The surface that the binder covered on heat-shock protein Hsp20, from Acidobacteriota, consisted of several strands and their adjoining loops, with charged and nonpolar side chains interspersed.

Target sequence, possibly a single domain of the protein: MSRKRVLIRRYAGEVKYRRPSGPLWEPAADIYKTSEGWVIKLDLAGVRPDDLEVLIVGDELIVRGVRRDSFINEGWSYYQLEITYSRFERAISIPCDWTQACIRSESREGWLIVHITCDK

Starting binder, an 89-residue minibinder: HIDVDKLEIEEVLILFVEEHEDEDGITYTHHYNIAVRDADGKILLFEVIVETDDINGLTPKKLLNAIKKFLSAGYGEGEEAEIEVDDDQ

Predicted structure:
Amino acid sequence: MSRKRVLIRRYAGEVKYRRPSGPLWEPAADIYKTSEGWVIKLDLAGVRPDDLEVLIVGDELIVRGVRRDSFINEGWSYYQLEITYSRFERAISIPCDWTQACIRSESREGWLIVHITCDK
Amino acid sequence: HIDVDKLEIEEVLILFVEEHEDEDGITYTHHYNIAVRDADGKILLFEVIVETDDINGLTPKKLLNAIKKFLSAGYGEGEEAEIEVDDDQ
């Protein structure tokens, strides 16, 4: 048996879950099949880890959050703006039993990389 | 009263993983927030922290089984406990 410590805490009360609404952009994503399962790479340049969520809901992996524009300085004038700064969401469905998949994520150079080990 | 046999995962939020290296190797601490729906449609919320040498953590099925053990042991709102998890659950 591997060494595992599992601590569980139950939050108090009943919380109603609500999805935020508003304009969304959809990050580009590459999906790779690997020998152990799947790798998903999302282009989330400029997204802070605190502004990002990775979720399993039903049979989908959902990546959502907000990309904030903190680059603009006072005194600057806009000449051309093409980068989208708003809420984002990407829902991904792959042939994998999510209830038995191990999922972890890491951020690297503006990419979010989600590792999925299926059937184990 | 909660019927643990009828609990279903509503949502698994994968928060983050901490890595710790020592002379014996690498240990990982996985942080999850899990929403579980009971037979009446009520949403129960849990924080689950898994310390392990496995970079992949626990599957949602194993996370749900651990929550079932927690509730079956009689722990309620605002309480926390260490739960033993079998590899074959």

All structures and outcomes here were computed, and none was measured by experiment. Each trial edited the best binder so far, called the incumbent, and was compared with it.

Trial 1 changed F to N at position 16, in the binder's first strand. Once this variant was adopted, the binder was predicted to hold the target more tightly. The starting design could not be placed reliably on the target, whereas the variant could. Yet N16 made no lasting contact with the target, so the contacts did not explain the gain. The variant became the incumbent.

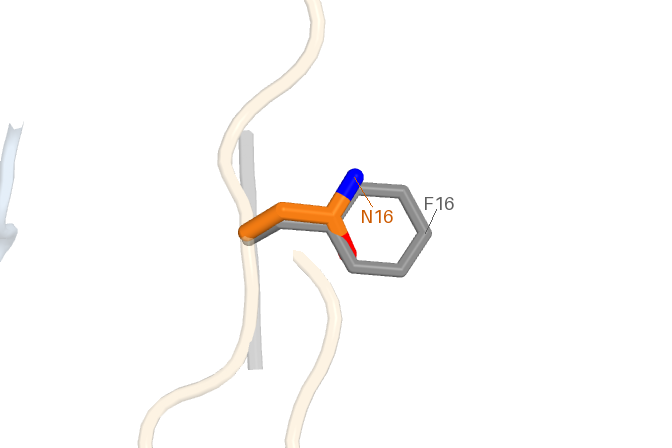
F to N at position 16, with no target residue near enough to draw; close-ups show the old side chain in gray, the new one in orange and target residues in blue. Here and below, any dashes link polar atoms that lie close in one sampled model; the text follows the consensus of the predictions, so the two can differ.

Trial 2 changed A to W at position 66, in the binder's helix. In terms of predicted binding, this was neither a gain nor a loss. Alanine had grazed the target's V6 and I8. Tryptophan rested against V6, but the binder's I83 and V85 lost their contacts with I8 and V6, respectively, perhaps cancelling any benefit. The edit was dropped.

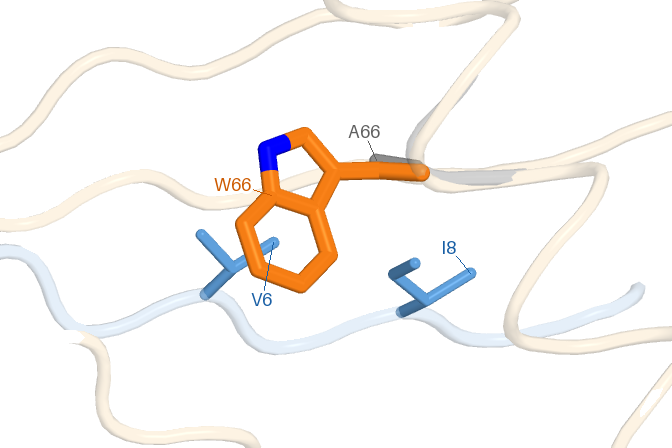
A to W at position 66, with target V6 and I8.

Trial 3 changed G to S at position 76, in a loop. This was expected to leave the complex essentially unchanged. Both residues only brushed the target's R10, and the binder's V85 lost contact with target K4. The incumbent stayed.

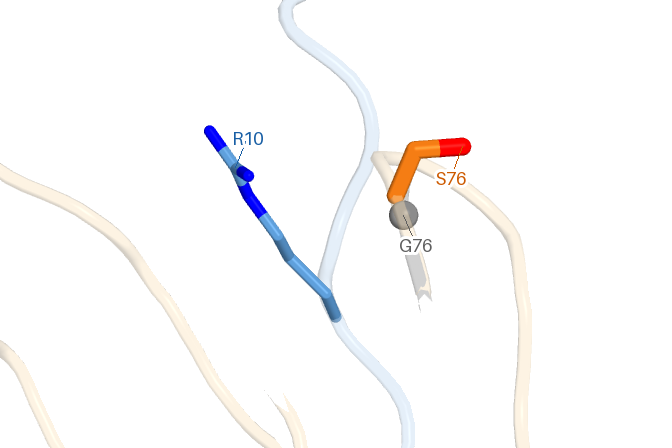
G to S at position 76, with target R10.

Trial 4 changed E to Q at position 11 and L to P at position 13, both in the first strand. Introduced into the incumbent, they produced a predicted loss in binding, and the binder's placement became uncertain. E11 had lain against target L55 and V57, and L13 against target E53 and L55. Proline lacks a backbone NH and fits strands poorly, but the lost charge at position 11 could also have mattered. Neither edit was kept.

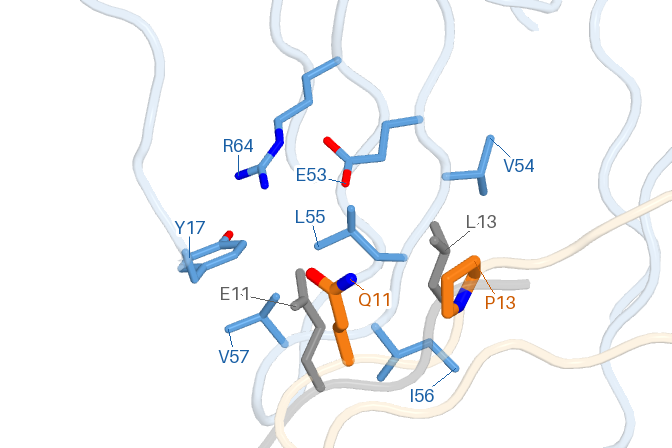
E to Q at position 11 and L to P at position 13, with target Y17, E53 through V57, and R64.

Trial 5 changed I to L at position 49, in the third strand. The modelled complex formed about as readily as before. Leucine preserved both the backbone hydrogen bond and the nonpolar contact with target L7, as suited a similar side chain, although the binder's V85 lost touch with target K4. The incumbent stood.

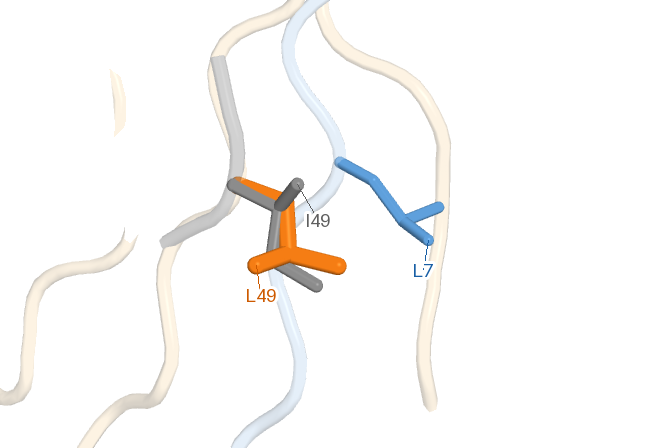
I to L at position 49, with target L7.

Trial 6 changed K to E at position 42, also in the third strand. Basically, this pushed predicted binding nowhere. Lysine had placed a positive charge near the target's positive R10. Glutamate removed that pairing but found no stable partner, which suggested that the repulsion had cost little. The edit was not kept.

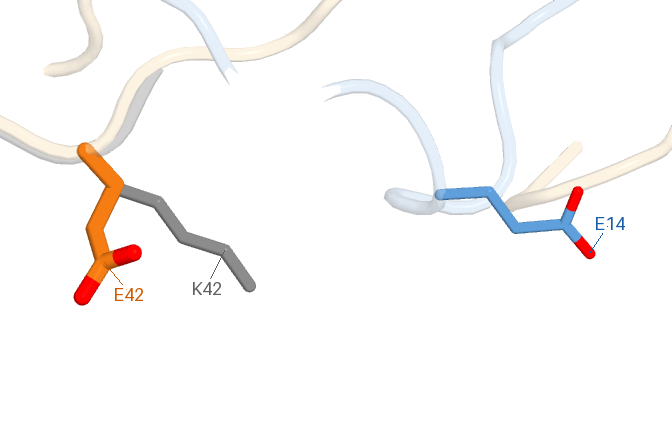
K to E at position 42, with target E14.

Trial 7 changed I to D at position 49 and E to W at position 82, in the third and fourth strands. With both adopted, the binder was predicted to bind much as before. D49 kept the backbone hydrogen bond to target L7 but lost the side-chain contact. W82 gave up a salt bridge to target R5 and spread across R5, V6 and L7. New contacts elsewhere included a salt bridge from binder D54 to target K4. Gains and losses may have balanced, and the incumbent remained.

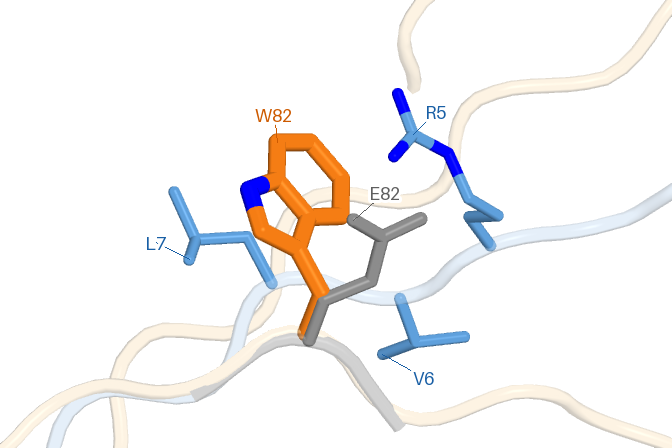
E to W at position 82, with target R5, V6 and L7.

Trial 8 changed I to L at position 2 and T to V at position 59, both in loops. For predicted binding, this was a step backward, and no reliable arrangement of the complex emerged. I2 had only skimmed target R10, while T59 had sat against target Q100 and A101. Valine resembles threonine in shape but lacks its hydroxyl, a possible cause that this pair could not isolate. Both edits were discarded.

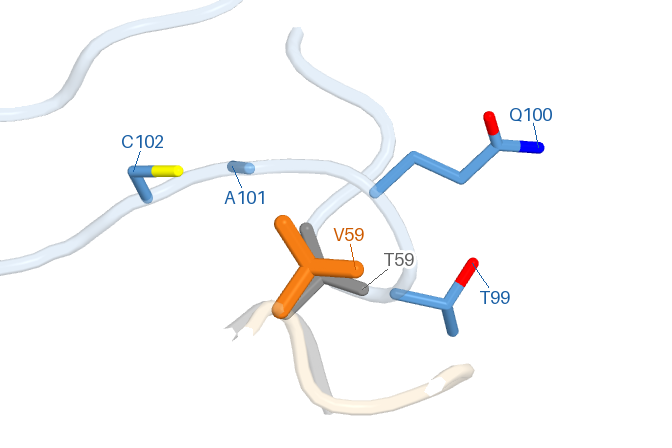
T to V at position 59, with target T99, Q100, A101 and C102.

Trial 9 changed L to M at position 45, in the third strand, together with T to V at position 59. The pair was expected to weaken the complex, and the binder's position was again unresolved. L45 had made a backbone hydrogen bond to target Y11 and leaned on Y11 and V15. Recurrence cast suspicion on V59, but the more flexible methionine might also have fitted less well. The incumbent was retained.

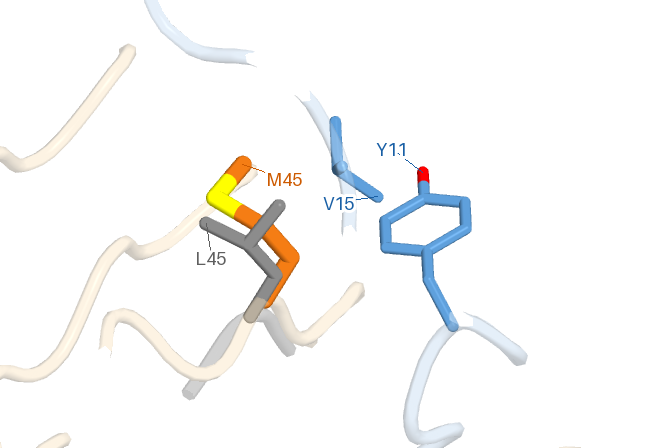
L to M at position 45, with target Y11 and V15.

Trial 10 changed E to I at position 77, in a loop. Introduced into the incumbent, it produced a large predicted gain in binding. Glutamate had touched target R10 and A12 and formed a salt bridge with R10. Isoleucine instead nestled against R10 and Y11. Binder I14, I43 and L44 gained contacts with target V54, V15 and R10, respectively, while contacts with target V57 and K4 lapsed. Covering the aromatic ring and the arginine's hydrocarbon stem was plausibly worth more than the charge pair. This variant became the incumbent.

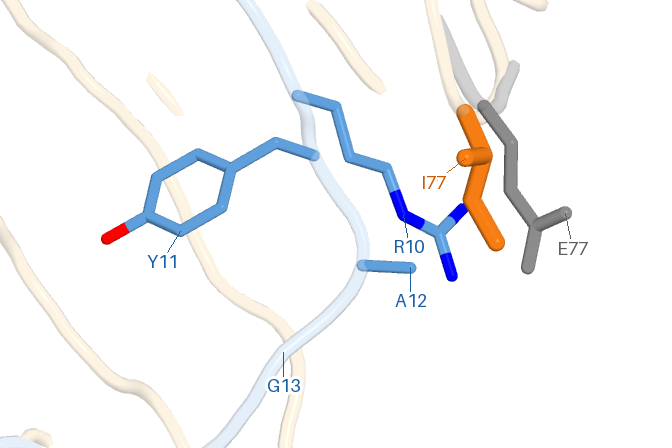
E to I at position 77, with target R10, Y11, A12 and G13.

Trial 11 changed E to H at position 79 and A to P at position 81, both in the fourth strand. The modelled complex formed about as readily as the incumbent's. H79 lost the backbone hydrogen bond to target R10 and only grazed I8 and R9, and binder G78 lost its bond to R10 too. P81 retained the backbone bond to target I8, necessarily through its carbonyl. The contacts did not show why the losses cost so little. Neither edit was carried forward.

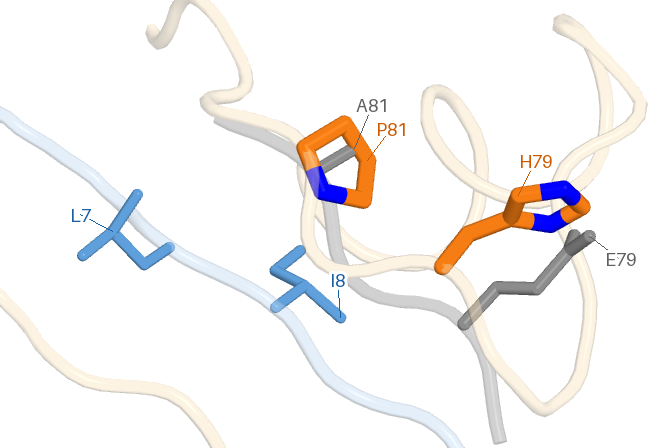
A to P at position 81 and E to H at position 79, with target L7 and I8.

Trial 12 changed T to L at position 59 and G to W at position 76, both in loops. Together they pushed predicted binding sharply downward and left no dependable placement. T59 had contacted target Q100 and A101, and G76 had brushed target R10. Every variant that made position 59 nonpolar had fared worse, but always with a second edit, and here tryptophan might have crowded a loop that tolerated serine. Both were dropped.

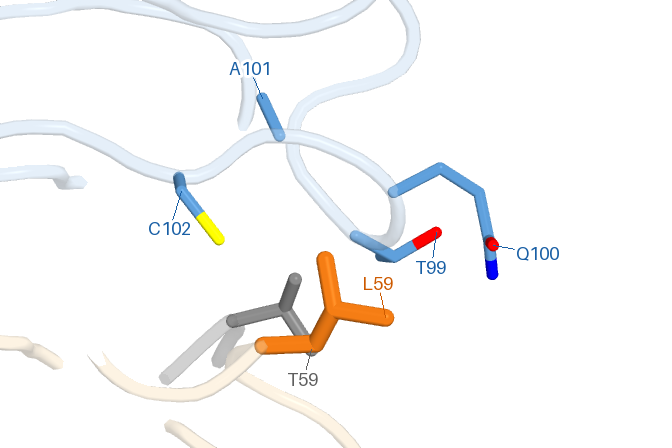
T to L at position 59, with target T99, Q100, A101 and C102.

Trial 13 changed F to W at position 46, in the third strand, and K to H at position 61, in the helix. With these adopted, the binder was predicted to bind far more loosely, with no settled position. F46 had covered target I8 and R10, while K61 had made a backbone hydrogen bond to target T99 and touched Q100. The larger ring may not have fitted, or histidine may have disturbed the helix. The incumbent stayed.

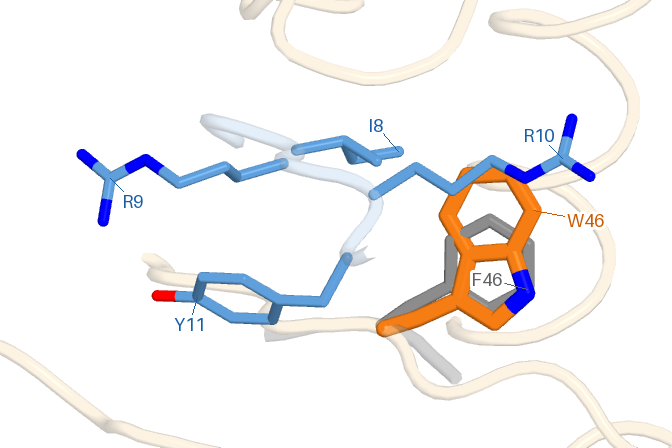
F to W at position 46, with target I8, R9, R10 and Y11.

Trial 14 changed V to N at position 12 and V to S at position 48, in the first and third strands. In predicted binding this was a large step backward, and the complex could not be modelled with confidence. V12 had lain against target I56 and shared a backbone hydrogen bond with it, and V48 had lain against target I8. Both edits put polar groups opposite isoleucines and removed a good strand former, so either could have been responsible. Neither was kept.

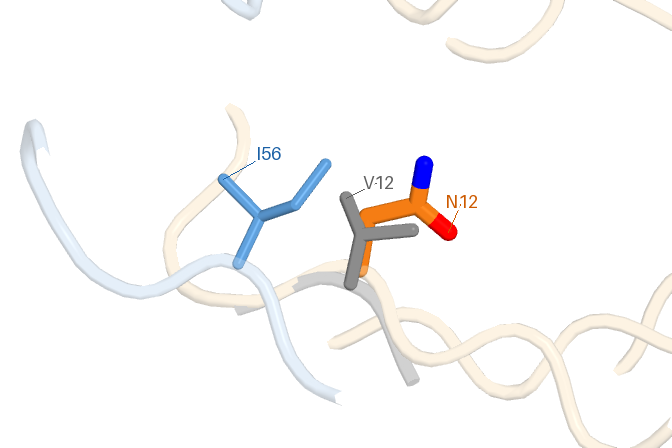
V to N at position 12, laid onto the earlier design's pose, with target I56.

Trial 15 changed L to N at position 45. This was expected to weaken the complex. Leucine had by then reached target Y11, G13 and E14. Asparagine kept the backbone bond and contact with Y11 but missed the other residues, and binder I43 and E84 lost their links to target V15 and R3. The polar side chain probably covered this loop less well. The edit was rejected.

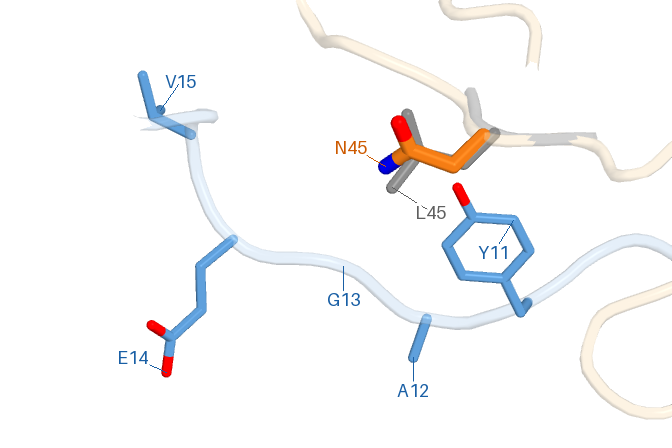
L to N at position 45, with target Y11 through V15.

Trial 16 changed L to I at position 45. Introduced into the incumbent, it produced a large predicted loss in binding. Isoleucine kept the backbone bond and contact with target Y11 but exchanged G13 and E14 for V15. Binder I77 shifted from target Y11 to A12, and binder I14 and L44 lost target V54 and R10. Since isoleucine is also nonpolar but branches nearer the backbone, leucine's particular shape seemed to matter. The incumbent stood.

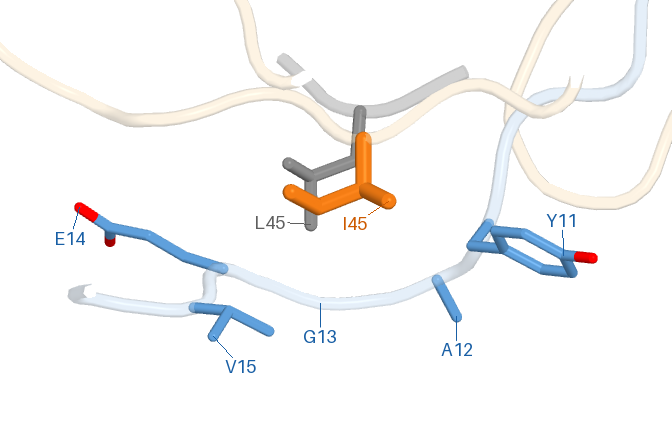
L to I at position 45, with target Y11 through V15.

Trial 17 changed L to V at position 13, in the first strand, and P to L at position 60, in the helix. The modelled complex formed far more readily. V13 kept target L55 but let go of K16 and E53. Proline had touched target W98 and T99; leucine kept these, reached I103 and made a backbone hydrogen bond to A101, plausibly using the NH that proline lacks. Binder I14, N56 and T59 gained contacts with target R104, T117 and C102, respectively, while contacts from I14 to target I56 and from K61 to target Q100 were lost. The credit could not be divided, and both edits entered the incumbent.

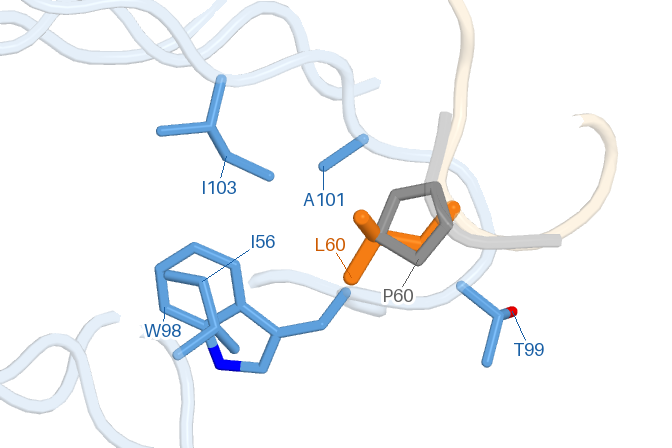
P to L at position 60, with target I56, W98, T99, A101 and I103.

Trial 18 changed I to V at position 67 and F to P at position 70, both in the helix. Basically, they pushed predicted binding nowhere. Position 67 grazed target I8 either way, and P70 kept I8 but lost phenylalanine's contact with target R10. New contacts with target I56, Y11 and K4 may have compensated for this, for a lost contact with target V15, and for any strain from proline in a helix. The incumbent was retained.

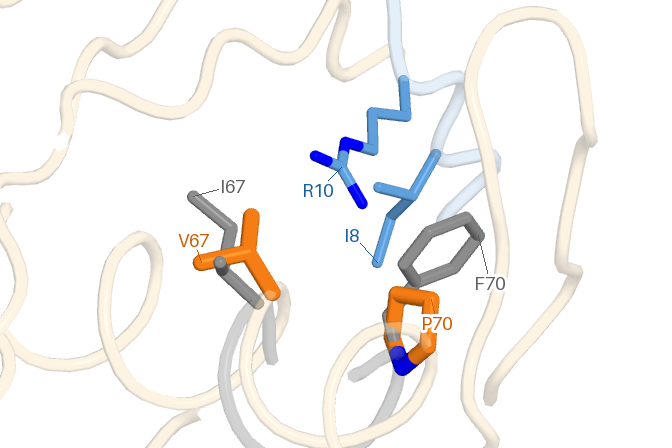
F to P at position 70 and I to V at position 67, with target I8 and R10.

The best design was therefore that of trial 17, carrying L to V at position 13, F to N at position 16, P to L at position 60 and E to I at position 77. It had a confidently modelled interface and was predicted to bind far better than the start.

Final binder: HIDVDKLEIEEVVILNVEEHEDEDGITYTHHYNIAVRDADGKILLFEVIVETDDINGLTLKKLLNAIKKFLSAGYGIGEEAEIEVDDDQ

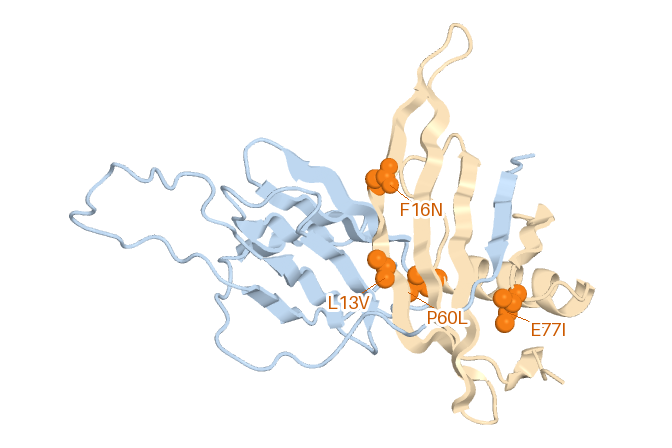
The final complex, with the target in pale blue, the binder in pale orange and side chains that differ from the start as orange spheres.

Overall, the predictions favored backbone pairing reinforced by well-fitted nonpolar side chains. The binder's third and fourth strands hydrogen-bonded along target R5 to Y11, and its first strand paired with target V54 and I56. The clearest preferences were for leucine at binder position 45 and isoleucine over glutamate at 77, both beside target Y11. Paired edits also supported, less directly, valine at 12, 13 and 48, phenylalanine at 46, threonine at 59, and leucine at 60 against target W98 and I103. Acidic binder residues E47, E51, E82 and D87 met target R9, R5 and K4, although not every salt bridge proved necessary, and positions 42, 49 and 66 tolerated change.

The predictions argued against asparagine or isoleucine at binder position 45 and, with less certainty about the individual edits, against polar residues at 12 and 48, proline at 13, tryptophan at 46 and nonpolar replacements at 59.